Side-chain choices in a nanobody against bacterial acylphosphatase

The target, a bacterial acylphosphatase: MKTMHAIVSGRVQGVGFRFFVENKASSLGLKGWVRNLRSGQVEVLATGKQEDLENLRHALGSGPPLSHVADLEVDWDSPPSQDSFHTRPTA

The starting nanobody (VHH): EVQLVESGGGLVQPGGSLRLSCAASRFLSDDVKMYWVRQAPGKGLEWVSEISLKRGSTKYPDSVKGRFTISRDNAKNTLYLQMNSLRPEDTAVYYCAAGDADDEPSPEYLEAYRGQGTLVTVSS

Structure prediction before any mutation:
């Protein structure tokens, strides 16, 4: 079990990005959360098997229709989440 | 991933009523808004109702306000549209759609996250 923390930049808010991430992460059985940042980015934290996290990472790089992902920053230093995957309030 | 399946459409006379249903393939959290939209023959997609699952609030355009009511049954993971006082102008394929609660949907946004549709024909 590992934990991925990602910051997604580009045209990623207002395009259904959080719904896209929640759908994908839930289908992969990942725990964690997604949220908008007031910077205009989307932040994702996901805990699960490395293979599933890599699948989520690939999905984040593509994004949903109408999005444009300009940058994807990933790190592995975050504490795990034990919560079912959900959306958090904007920060 | 999530699939939305609409049903309940059919042929109805002017002044009649129908209730449309939308079944979601998985439970949708309170961070989702759900919508009904319609597309009349030869026209673009038109928004006709919205429900915020978090607050339970609903919105309608003037064209259907007072005649249409959106609702949800969380236990059955189902969205409904009660349509009353139907007019020939309401003839369209009706779709349900979902998206992020804070987003303001464009037609392209709703197109990306809609079901297959159910046809409503209002005619004598």
């Amino acid at each position: 079990m590992k934990t991925m923390h990602a910051i997604v930049s580009g045209r990623v808010q207002g395009v259904g990005f959080r719904f896209f991430v929640e759908n994908k992460a839930s289908s992969l059985g990942l725990k964690g959360w997604v949220r908008n940042l007031r910077s205009g980015q989307v932040e994702v934290l996901a805990t699960g098997k490395q293979e599933d996290l890599e699948n989520l990472r690939h999905a984040l790089g593509s994004g949903p229709p109408l999005s444009h992902v300009a940058d994807l920053e990933v790190d592995w230093d975050s504490p795990p989440s034990q919560d079912s995957f959900h959306t958090r309030p904007t920060a | 991933e999530v699939q939305l399946v609409e049903s309940g459409g059919g042929l109805v006379q002017p002044g009649g009523s129908l209730r449309l249903s939308c079944a979601a393939s998985r439970f949708l959290s309170d961070d989702v808004k759900m919508y009904w939209v319609r597309q009349a023959p030869g026209k673009g997609l038109e928004w006709v109702s919205e429900i915020s699952l978090k607050r339970g609030s609903t919105k309608y355009p003037d064209s259907v306000k007072g005649r249409f009511t959106i609702s949800r049954d969380n236990a059955k993971n189902t969205l409904y549209l009660q349509m009353n006082s139907l007019r020939p102008e309401d003839t369209a394929v009706y779709y349900c759609a979902a998206g992020d609660a804070d987003d303001e949907p464009s037609p392209e946004y709703l197109e990306a996250y809609r079901g297959q549709g159910t046809l409503v024909t209002v005619s004598s």

Numbering runs sequentially along each chain, not by an antibody scheme. The site combines a target loop, G14 to G16, with a helix bearing R18, F19, E22 and N23, and further loop residues P64 to L66 and T87. The nanobody's CDR1 meets the helix and T87, while CDR3 spans G14 to F19 and reaches P65 and L66. Every structure and outcome here is a computer prediction, and none comes from an experiment.

The first variant changes Y to M at position 109 and Y to L at position 113, both in CDR3, and ranks worse than the start. Y109 lies along target G14 to G16, and Y113 against target F19. Without these rings the nanobody cannot be placed reliably, though neither mutation can be blamed alone. The start remains the incumbent, the best design so far, on which each new variant is built.

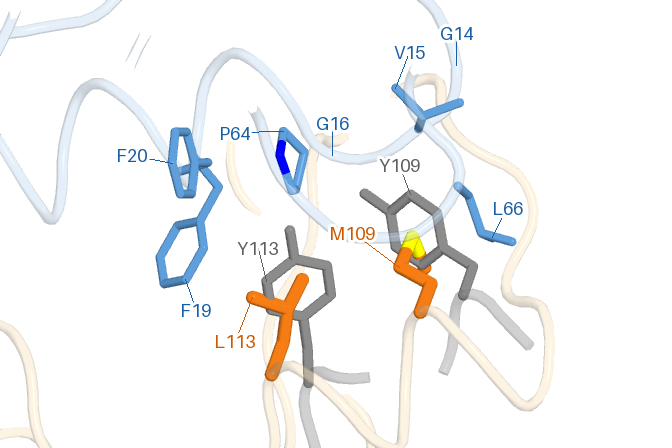
Y to M at 109 and Y to L at 113 near target G14 to G16 and F19, with old side chains gray, new ones orange and target residues blue. Dashes in these pictures mark polar contacts in a single prediction; some don't hold up in repeat predictions, and the text doesn't count them.

Changing R to Q at position 26, in CDR1, makes predicted binding far stronger. The arginine hydrogen-bonds to target N23; the glutamine bonds to that residue's backbone, and binder Y113 gains a hydrogen bond to the backbone of target V15. A shorter, neutral side chain may let the whole nanobody settle more favorably. This variant becomes the incumbent.

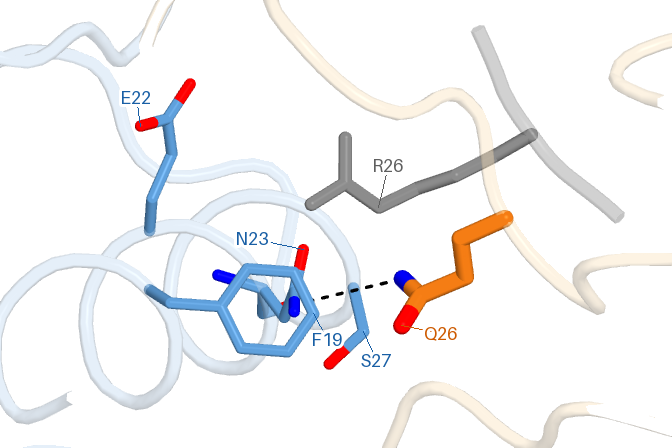
R to Q at 26, with target F19, E22, N23 and S27.

With S to T at position 106, in CDR3, predicted affinity increases, and the mutation is kept. Neither residue makes a lasting contact with the target, although binder Y113 now rests against target L66. Branched threonine may act indirectly by shaping the loop.

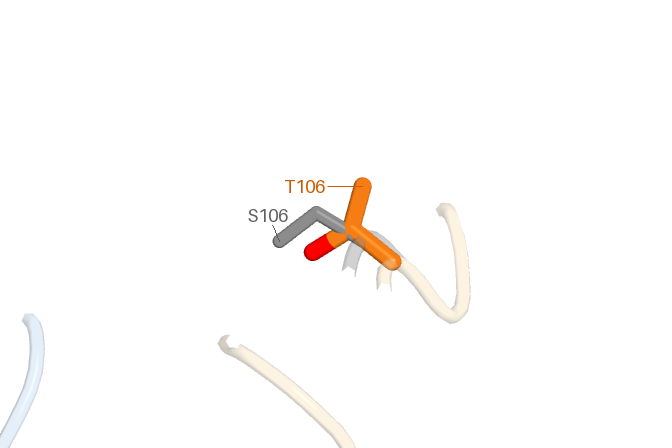
S to T at 106, with no target residue close enough to draw.

Pairing G to S at position 99 with Y to N at position 113 ranks far worse. In the incumbent's CDR3, G99 only grazes target F19, while Y113 bonds to the target's V15 backbone and nestles among V15, P64, P65 and L66. The variant has no dependable pose. Small, polar asparagine probably suits that nonpolar patch poorly, but the serine may also contribute.

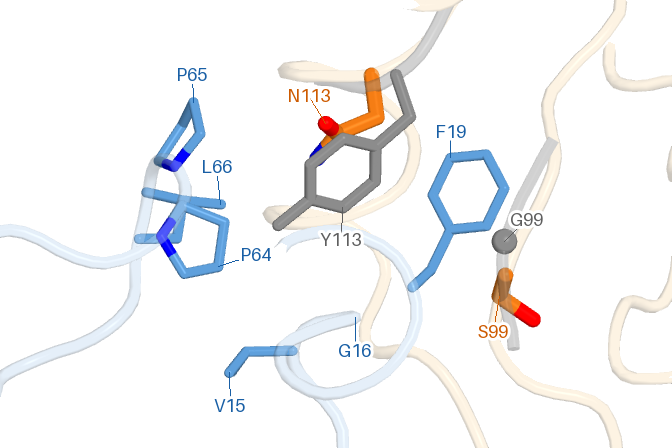
G to S at 99 and Y to N at 113, with target V15, F19 and P64 to L66.

Combining D to H at position 31 with D to S at position 103 is predicted to weaken binding greatly. D31, in CDR1, touches target T87. D103, in CDR3, lies against target G14, hydrogen-bonds to the G16 backbone and forms a salt bridge with R18. Serine cannot supply that charge, but the variant's placement is uncertain and the two effects cannot be separated.

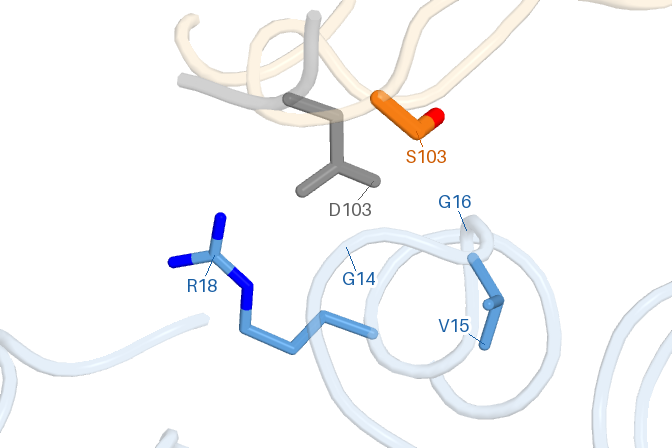
D to S at 103, with target G14 to G16 and R18.

On its own, G to D at position 99 ranks far worse. The glycine's faint contact with target F19 explains little, and no trustworthy complex emerges with aspartate. The loop may need glycine's flexibility, or lack room for a side chain.

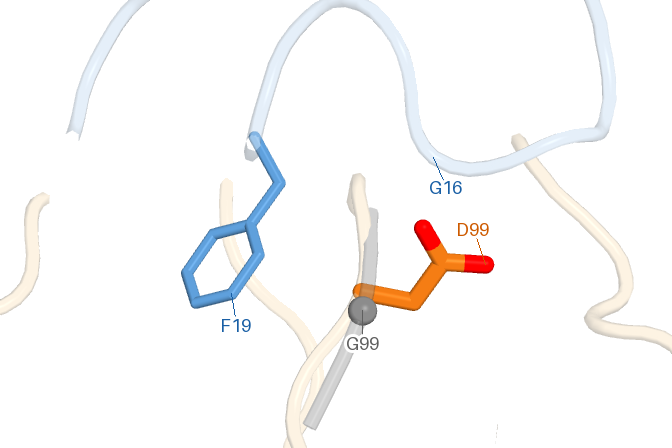
G to D at 99, with target G16 and F19.

Predicted affinity decreases sharply with D to H at position 103 alone. Aspartate can accept a hydrogen bond from the target's G16 backbone while pairing with R18. Histidine is bulkier and mostly neutral, which may be why the prediction finds no settled arrangement.

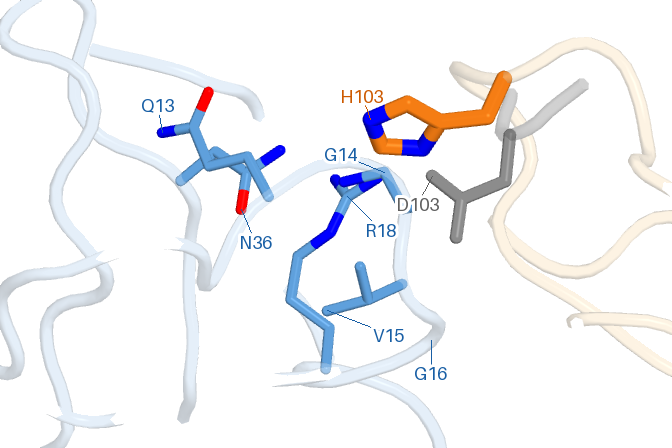
D to H at 103, with target Q13 to G16, R18 and N36.

The variant with D to S at position 31 and D to N at position 100 ranks better, and both mutations join the incumbent. S31 keeps the contact with target T87 and adds a hydrogen bond to E22. In CDR3, N100 still lies against target R18 and F19 and bonds to the F19 backbone, but gives up the G16 contact and both the salt bridge and backbone bond to R18. Replacing an acid near target E22 with a hydrogen-bond donor plausibly helps, though neither mutation is tested alone.

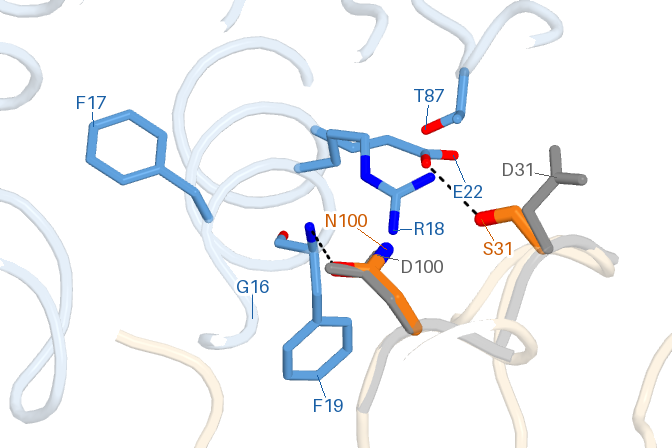
D to S at 31 and D to N at 100, with target R18, F19, E22 and T87.

Predicted binding is far weaker with A to M at position 98 and N to R at position 100. Both original CDR3 residues sit against target F19, and their replacements leave the pose unresolved. Crowding by either longer side chain, or repulsion from target R18, could be responsible.

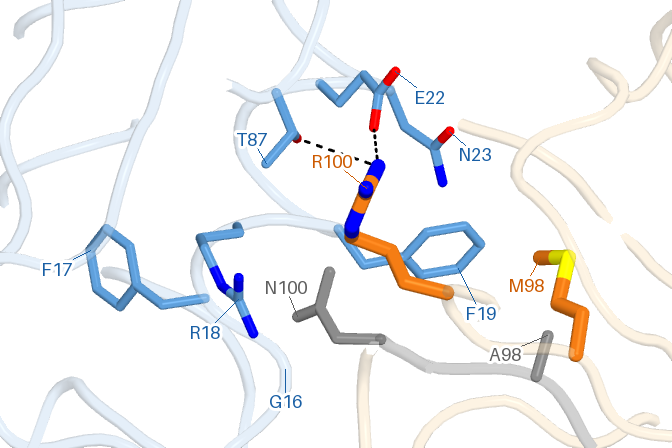
A to M at 98 and N to R at 100, with target R18, F19, E22 and N23.

Tried on the updated incumbent, D to H at position 103 again ranks far worse. The aspartate's hold on target G14, G16 and R18 gives way to an uncertain placement, so the changes at binder positions 31 and 100 do not appear to make it dispensable.

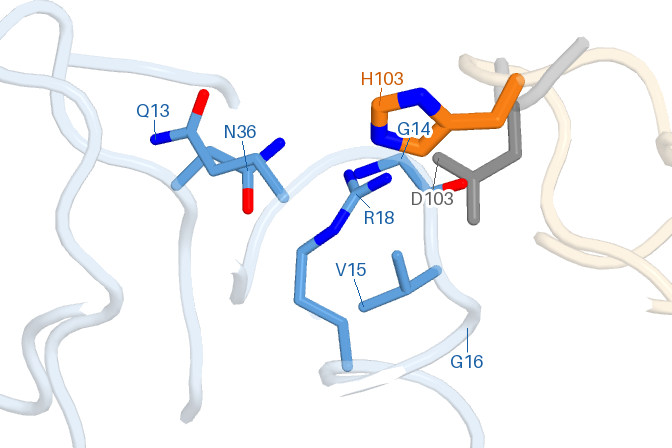
D to H at 103, laid onto the earlier design's pose, with target G14 to G16 and R18.

Changing D to E at position 103 also decreases predicted affinity greatly. Glutamate keeps the contacts with target G14, G16 and R18, and even adds a hydrogen bond to the G14 backbone. However, binder Y109 loses its packing against target L66, and binder Y113 its packing against V15. The extra methylene may displace the loop, suggesting that length matters as well as charge.

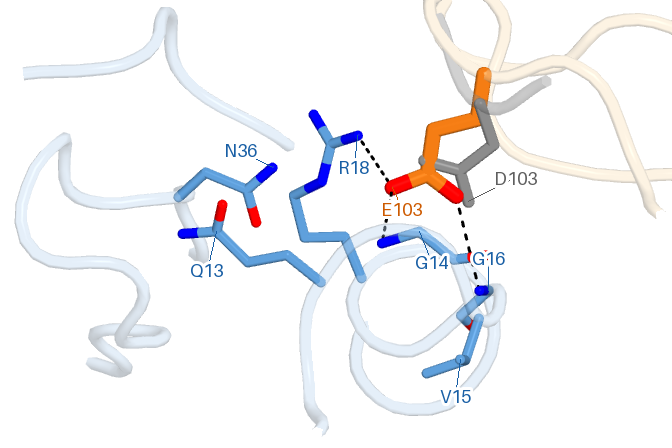
D to E at 103, with target Q13 to G16, R18 and N36.

With Y to V at position 113, predicted binding is much weaker. Tyrosine engages target V15 and P64 to L66, whereas valine holds no stable contact, and binder D103 loses its bond to the target's G16 backbone. Being hydrophobic seems insufficient without tyrosine's reach and hydroxyl.

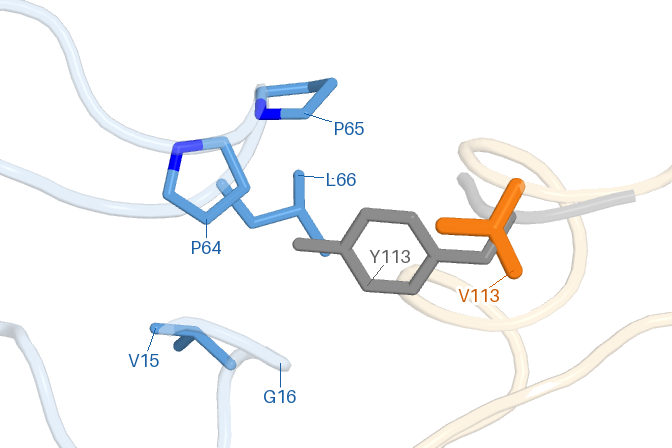
Y to V at 113, with target V15, G16 and P64 to L66.

In CDR1, S to M at position 29 ranks far worse. Serine hydrogen-bonds to target E22, while the methionine variant yields no credible pose. A long, nonpolar side chain is probably a poor partner for that carboxylate.

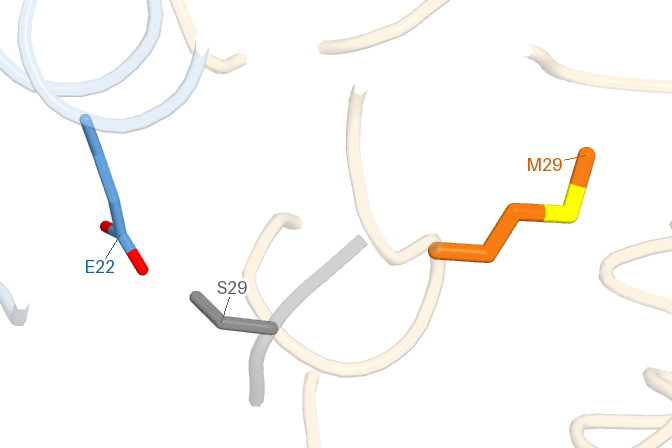
S to M at 29, laid onto the earlier design's pose, with target E22.

The mutation S to P at position 31 is predicted to weaken binding substantially. Proline preserves the contact with target T87 but loses the hydrogen bond to E22. It has neither a hydroxyl nor a backbone NH to donate, and may also distort CDR1.

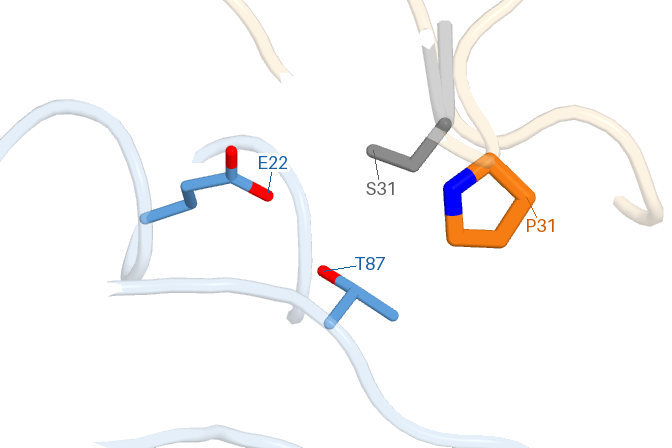
S to P at 31, with target E22 and T87.

Predicted affinity decreases steeply with N to E at position 100. Glutamate retains asparagine's contacts and adds packing against target G16, backbone bonds to F17 and R18, and a salt bridge with R18. Elsewhere, binder Q26 loses its bond to target N23, and binder D103 its G14 contact and G16 bond. The local gains appear to come at the expense of the wider fit.

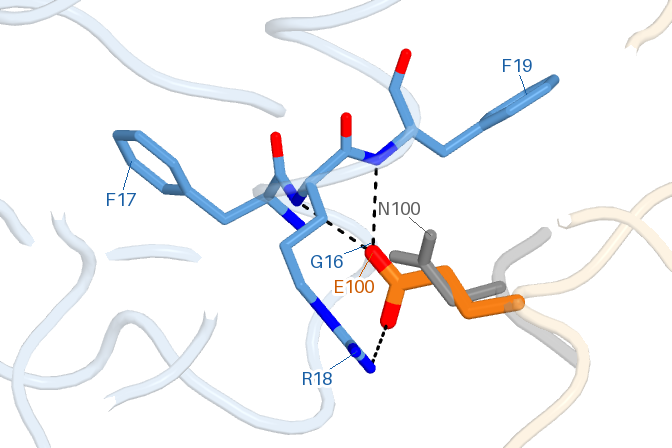
N to E at 100, with target G16 to F19.

Together, S to N at position 29 and Y to F at position 109 rank far worse. N29 still hydrogen-bonds to target E22, but F109 only skims target V15, G16 and L66, where tyrosine sits firmly. The missing hydroxyl may matter, though the larger residue at 29 cannot be excluded.

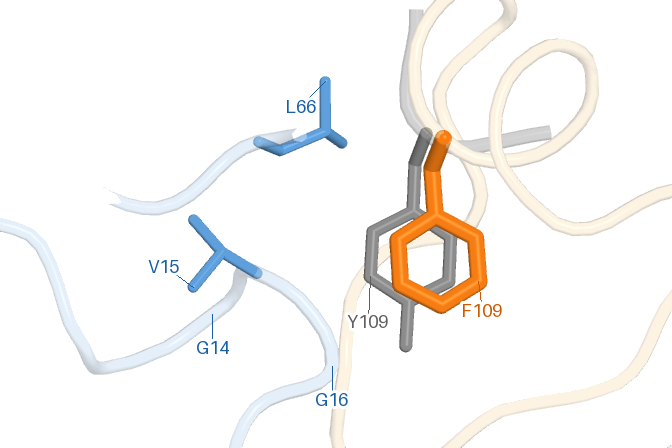
Y to F at 109, with target G14 to G16 and L66.

The best design overall ranks far better than the start and has a confidently predicted interface. It carries R to Q at position 26, D to S at position 31, D to N at position 100 and S to T at position 106.

Its sequence: EVQLVESGGGLVQPGGSLRLSCAASQFLSDSVKMYWVRQAPGKGLEWVSEISLKRGSTKYPDSVKGRFTISRDNAKNTLYLQMNSLRPEDTAVYYCAAGNADDEPTPEYLEAYRGQGTLVTVSS

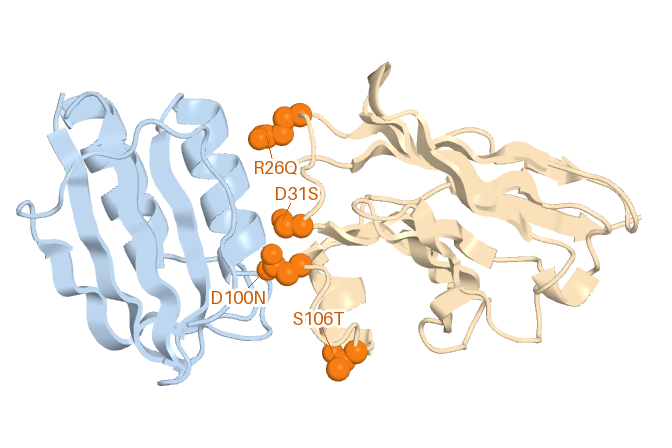
The final complex, with the target pale blue, the binder pale orange and side chains that differ from the start as orange spheres.

Against this target, the predictions favor a CDR3 with a short acid at 103, serving both the target's G16 backbone and R18, and tyrosines at 109 and 113 covering the patch around target V15 and L66. Near target F19 they favor compact residues, namely binder A98, G99 and N100, with threonine at 106 away from the interface. In CDR1 they prefer neutral, polar side chains: glutamine at 26 for target N23, and serines at 29 and 31 for target E22. They disfavor added bulk at binder positions 98 to 100, replacing the tyrosines, removing the donors to target E22, and glutamate at 100 or 103, even where it adds local contacts.